The target is the sulfurtransferase TUM1 from Saccharomyces cerevisiae.

Target sequence: MPLFDLISPKAFVKLVASEKVHRIVPVDATWYLPSWKLDNKVDFLTKPRIPNSIFFDIDAISDKKSPYPHMFPTKKVFDDAMSNLGVQKDDILVVYDRVGNFSSPRCAWTLGVMGHPKVYLLNNFNQYREFKYPLDSSKVAAFSPYPKSHYESSESFQDKEIVDYEEMFQLVKSGELAKKFNAFDARSLGRFEGTEPEPRSDIPSGHIPGTQPLPYGSLLDPETKTYPEAGEAIHATLEKALKDFHCTLDPSKPTICSCGTGVSGVIIKTALELAGVPNVRLYDGSWTEWVLKSGPEWIAENRD

Starting nanobody, numbered sequentially along the chain: QVQLQESGGGLVQPGGSLRLSCAASGFTFSTYWMYWVRQAPEKGLEWVSTISKSGLETYYKDSVKGRFTVSRDNAKNTLYLQMNSLKPEDAAQYYCAAGFEPWWQEAEYRGQGTQVTVSS

This is the structural model for those sequences.
Amino acid sequence: MPLFDLISPKAFVKLVASEKVHRIVPVDATWYLPSWKLDNKVDFLTKPRIPNSIFFDIDAISDKKSPYPHMFPTKKVFDDAMSNLGVQKDDILVVYDRVGNFSSPRCAWTLGVMGHPKVYLLNNFNQYREFKYPLDSSKVAAFSPYPKSHYESSESFQDKEIVDYEEMFQLVKSGELAKKFNAFDARSLGRFEGTEPEPRSDIPSGHIPGTQPLPYGSLLDPETKTYPEAGEAIHATLEKALKDFHCTLDPSKPTICSCGTGVSGVIIKTALELAGVPNVRLYDGSWTEWVLKSGPEWIAENRD
Amino acid sequence: QVQLQESGGGLVQPGGSLRLSCAASGFTFSTYWMYWVRQAPEKGLEWVSTISKSGLETYYKDSVKGRFTVSRDNAKNTLYLQMNSLKPEDAAQYYCAAGFEPWWQEAEYRGQGTQVTVSS
């Protein structure tokens, strides 16, 4: 059962026009890398947005007790945030971001893991704008146009969706990650191999032993940043990426995705799931947590 | 001041070749993704190619795959585009651009361009 569905800009506009029972709530989940020097909150308040959008702050809606960025939020953090945004359980959520399938997959996934019944990922806002569909260009002072609600998540799929550090470490230490899993790293090949620095100067580059490089850009259209939507195009895109990066994918094995801090890993997780790959989980702490907890003897460089 | 300076454009026959260069200064070249984009008269900007910071990842528009090769020399702060088997539809002003991501739309800097003309 998918936690969220992909929706094209055309299909989204048709949905808005035809849906008469449930409120449709677009969700701006824009997150920018710190090095980009862009402000996602200012952009939401001052730049055109899909009408009736709320802003989902991935940085703020995270585990507050963790020293690592973007760790999956606690139930309390999540429920408080959804309540403050005025979200209701029967709302149809349509998630997008201003980069184009960068942070919005993480948000759609988070909503689905916390049991929100109907979630779409827009494929994507860049195409929505290119097709000149309706935008709200007003400047606003709030991150939601809705009154506060009483949101209470009643179910969580974290156990089926997330690999934590302890599980990841035991899989690596035992040799089972390489042997029994398809493990993919969404970071650039240079960071994976250790030949290019990490964005944080206190984090060395390299990779988790037993992972294979599958850079997230390889699974999106390089011009439009869209996922392929036709089944044959999805499979062709995945096959080409696996070949280009010398990766193997055994469909009988479970799959684990990782990245730098748990955002871009969902980009490739989504592409794999669209291609019909079952049992795909995210190592949420990803490279940052791995390095800081494991130490240098557990860092691989170059290809194994 | 940041500068991206393209060169190597000119007039070629269909089927001919050109090698474009883009000299970069005023920023740490090796920390940027680089792009080639082009613009034909009366048309919008069109993405052509992307290359990662290290040069290990390269991406091409479908219509130029197999004919164009992007490369970079981080020691010389220079981006290149080798264009082979040129067609009339490749005629355009070619720009190099620099950014922090694989997608050219987020480019922070763009050069002034160099003209490629393909005579029929």

All structures and binding changes here are computed predictions, not measurements.

The first variant makes the swap F100→S in the binder's CDR3. The starting design has no reliable pose, so F100 has no assignable contacts. With F100→S, the binder is predicted to hold the target about as well as before. The pose remains uncertain, and the swap is dropped.

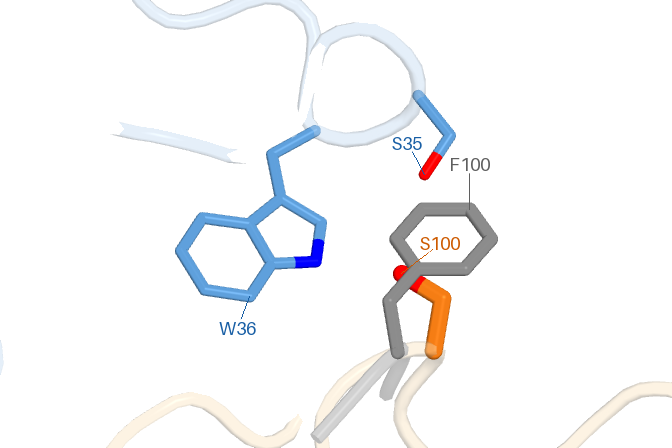
F100→S near target S35 and W36, with the old side chain gray, the new one orange and target residues blue. In every panel, a dashed line is a polar contact in that particular model; the discussion ignores those that don't recur across predictions.

K53→T and L56→K change two CDR2 residues whose partners are likewise unknown. The takeaway for this pair is that predicted binding deteriorates. There is no dependable pose to explain why, and the starting design stands.

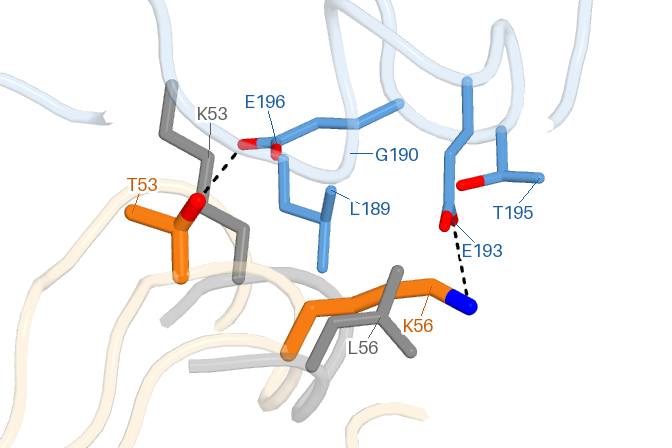
K53→T and L56→K near target L189, G190, E193, T195 and E196.

K53→S in CDR2 comes with P102→D in CDR3, again with no known contacts beforehand. Predicted affinity after these swaps is greatly improved, making this the best design so far. A clear pose emerges, in which binder S53 hydrogen-bonds to target E196 and binder D102 forms a salt bridge with target K225. A small hydroxyl donor plausibly suits the glutamate, as an acid suits the lysine, but this variant cannot separate their contributions.

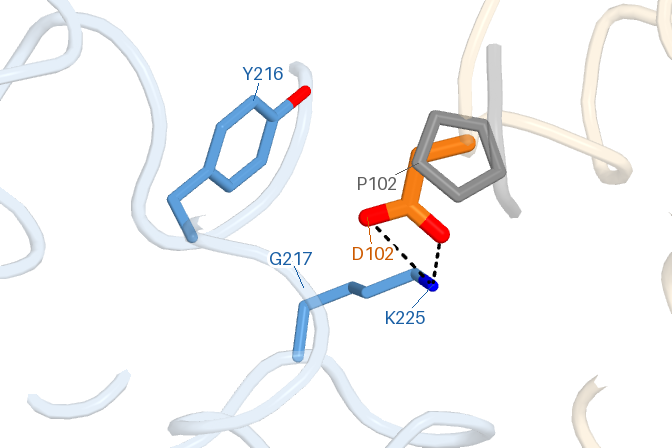
P102→D near target Y216, G217 and K225.

L56→V shortens the leucine resting against target L189, while D102→P removes the acid paired with target K225. With these swaps, the binder is expected to bind far more loosely than the best design so far. It can no longer be placed reliably, and either change could be responsible.

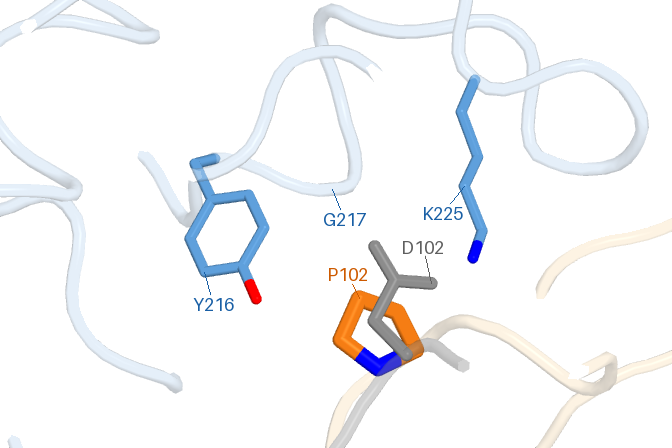
D102→P near target Y216, G217 and K225.

L56→K puts a charge where leucine meets target L189, and D102→P again replaces the partner of target K225. The upshot is that modelled binding deteriorates sharply. No trustworthy pose remains, perhaps because both a hydrophobic contact and a salt bridge are disturbed.

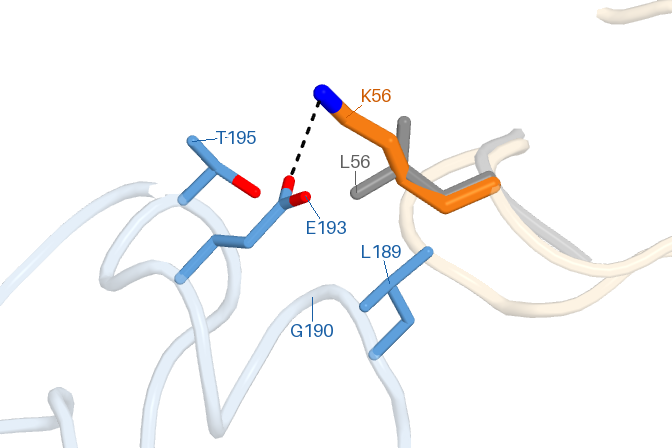
L56→K near target L189, G190, E193 and T195.

W103→I replaces a CDR3 tryptophan that lies against target Y32, W36, L38 and V99 and hydrogen-bonds to the V99 backbone. Computed affinity after this swap is greatly reduced, and the pose becomes uncertain. Isoleucine is hydrophobic but has neither a flat ring nor a side-chain donor, so this patch probably needs more than a greasy residue.

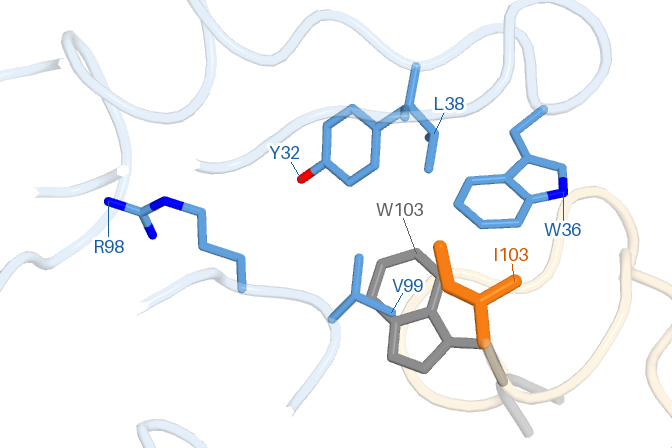
W103→I near target Y32, W36, L38, R98 and V99.

L56→W enlarges the residue touching target L189, together with D102→P at the salt bridge to target K225. This binder is predicted to hold the target much more loosely. With no settled pose, the effect of added bulk cannot be told from that of the proline.

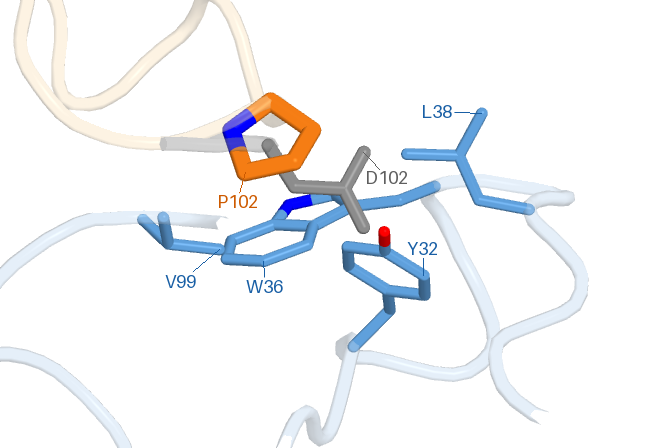
D102→P near target Y32, W36, L38 and V99, with the old binder laid onto the new pose.

D102→P, removing the partner of target K225, is next paired with E108→T, at a CDR3 residue with no consistent target contact. The takeaway here is that predicted binding deteriorates severely, again leaving the pose unresolved. D102→P is never tested alone, but the same result with different companions suggests that losing the acid, or constraining the loop with proline, is costly. The best design so far still carries only K53→S and P102→D.

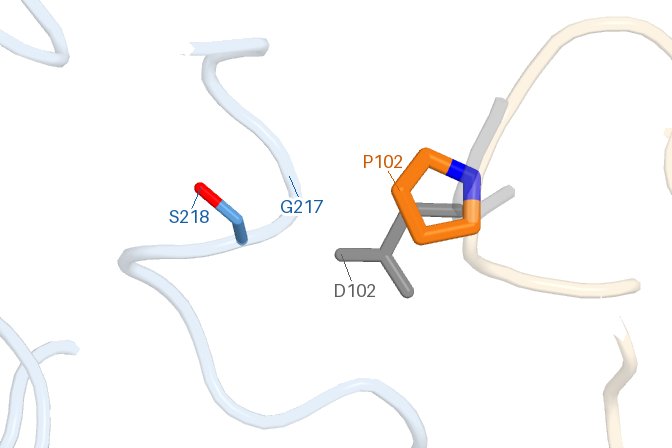
D102→P near target G217 and S218, with the old binder laid onto the new pose.

W103→Y changes the ring that meets target Y32, W36, L38 and V99 and bonds to the V99 backbone. Modelled affinity after this swap is greatly improved, and it is carried forward. The tyrosine keeps contact with target W36 and V99. Elsewhere, binder T31 and S53 settle against target P197 and E196 respectively, while binder F100 stops packing against target W36 and binder D62 nears the like-charged target D221. A smaller aromatic may let the whole binder seat better, though these mixed changes do not fully explain so large a gain.

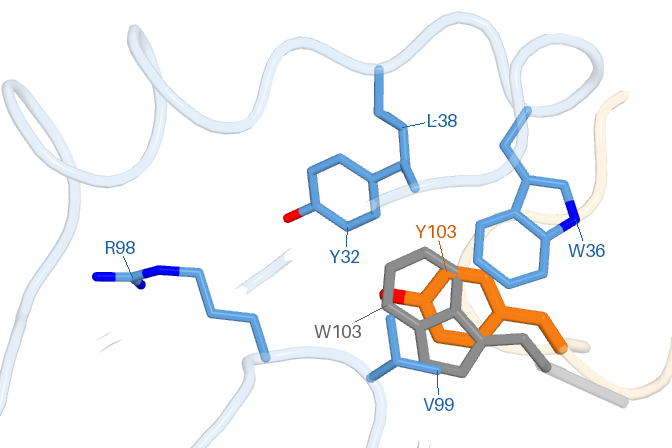
W103→Y near target Y32, W36, L38, R98 and V99.

E106→W replaces a CDR3 glutamate that leans on target L38. With E106→W, the binder is expected to bind more loosely than the best design so far. Yet the tryptophan reaches target W36, L38, R98 and V99, and binder E57, F100 and D102 gain contacts with target L189, W36 and K225 respectively. The backbone hydrogen bond from binder F100 to target W36 is lost, suggesting that the bulky ring displaces the loop.

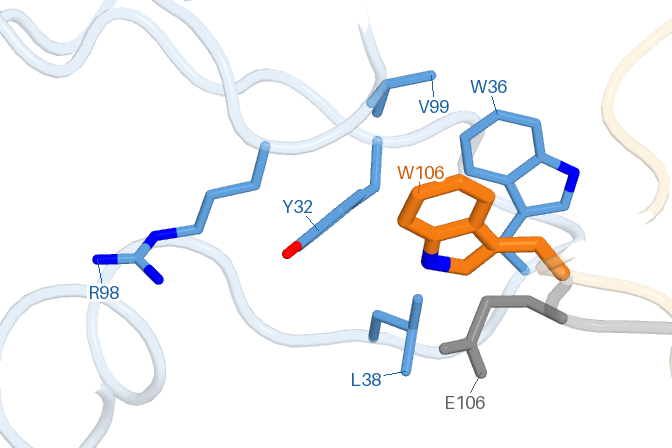
E106→W near target Y32, W36, L38, R98 and V99.

E106→F replaces the same glutamate beside target L38. The upshot is that predicted binding improves, and this becomes the best design so far. The phenylalanine nestles against target Y32, W36, L38 and V99. Binder E57 and D102 gain the same contacts as with tryptophan, binder E101 adds a hydrogen bond to target Y216, and the backbone bond of binder F100 survives. The smaller ring seems to cover the hydrophobic patch without straining the loop.

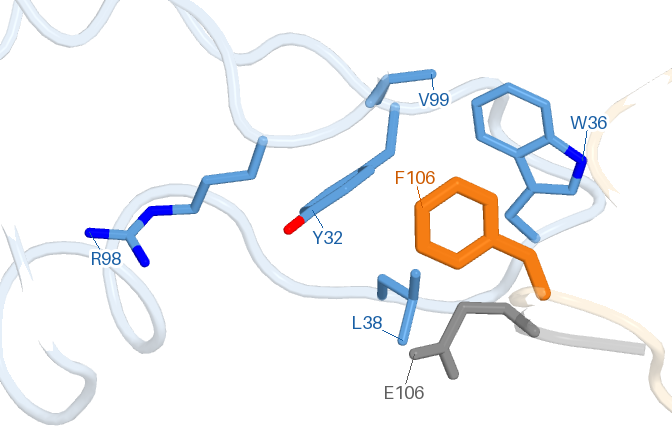
E106→F near target Y32, W36, L38, R98 and V99.

W33→K alters a CDR1 tryptophan that rests on target S188 and E196 and hydrogen-bonds to the latter. Computed affinity after this swap is greatly reduced, and no reliable pose is found. Although lysine could in principle pair with the glutamate, its flexible chain apparently cannot replace the broad, rigid indole.

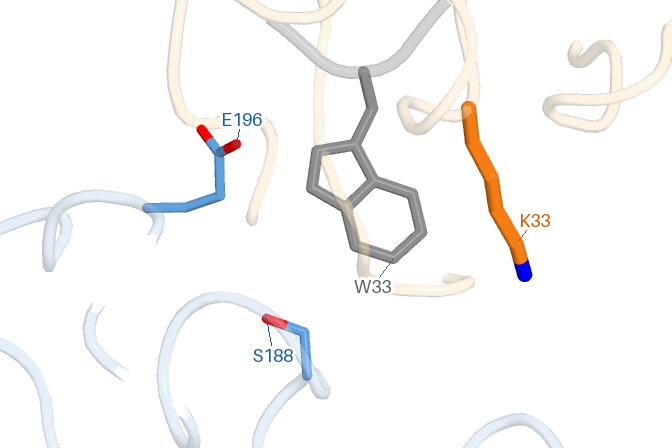
W33→K near target S188 and E196.

F100→E changes a residue that touches target S35 and bonds through its backbone to target W36. With F100→E, the binder is predicted to hold the target more loosely. The glutamate keeps that backbone bond, contacts target L33 and hydrogen-bonds to target S35. However, binder E57 leaves target L189 and binder E108 loses a salt bridge with target K37, which may outweigh the local gains.

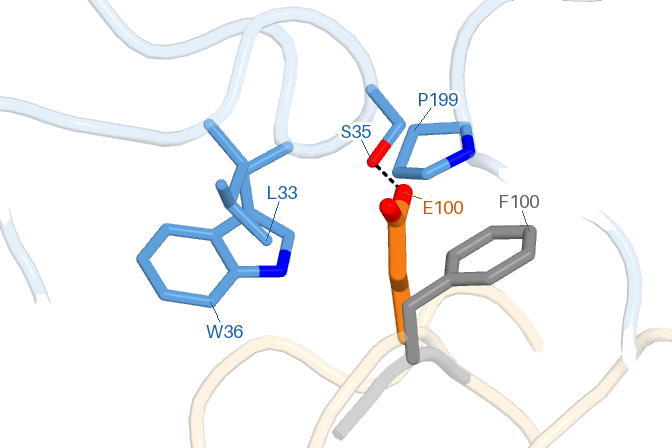
F100→E near target L33, S35, W36 and P199.

F100→L puts a smaller hydrophobe in place of that ring on target S35. The takeaway is that modelled binding deteriorates. Leucine only grazes S35, and despite some new contacts elsewhere, binder E101 and E108 lose their salt bridges with target R191 and K37. Phenylalanine may therefore help hold CDR3 in position.

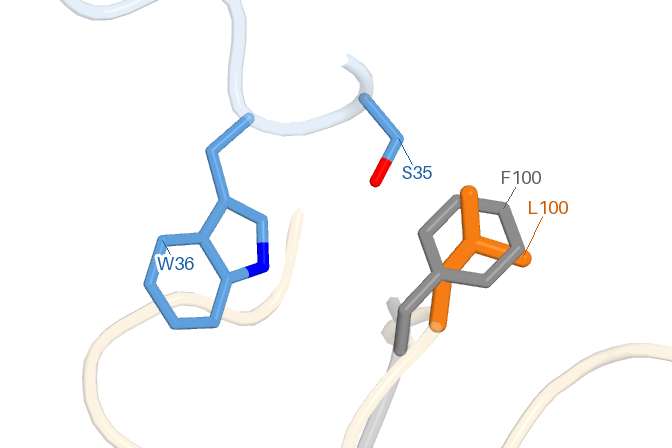
F100→L near target S35 and W36.

The best design overall carries K53→S, P102→D, W103→Y and E106→F, and is predicted to bind far better than the start, with a confidently modelled interface.

Final sequence: QVQLQESGGGLVQPGGSLRLSCAASGFTFSTYWMYWVRQAPEKGLEWVSTISSSGLETYYKDSVKGRFTVSRDNAKNTLYLQMNSLKPEDAAQYYCAAGFEDYWQFAEYRGQGTQVTVSS

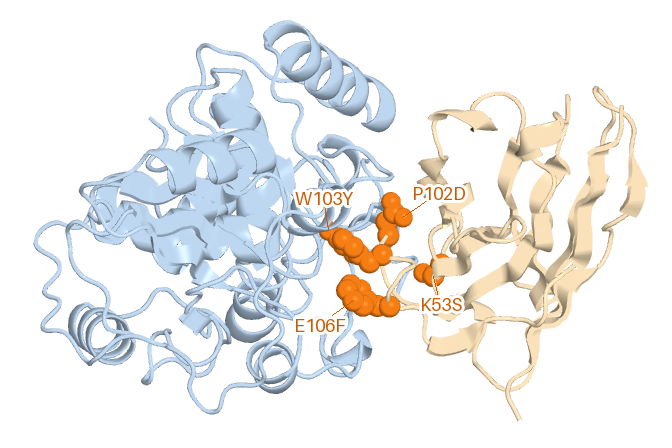
The final complex, with the target pale blue, the binder pale orange and side chains that differ from the start as orange spheres.

The predictions favor medium-sized aromatics on the target's W36 and V99 patch: phenylalanine at binder position 106 and tyrosine at 103, which in the final model also reaches target F102, Y216, K225 and the G100 backbone. They favor an acid at binder 102 facing target K225, together with serine at 53, and tryptophan at 33 against target E196. Once this pose is established, phenylalanine is preferred at binder 100. Binder L56 and E57 cover target L189, while binder E101, E108 and K61 pair with target R191, K37 and E223, though none of these is tested alone.

The predictions disfavor variants with proline at binder 102, isoleucine at 103, lysine at 33, or glutamate or leucine at 100. At 103 and 106, tryptophan fares worse than the smaller ring, so a swap is best judged by its effect on the whole interface as well as on its neighbours.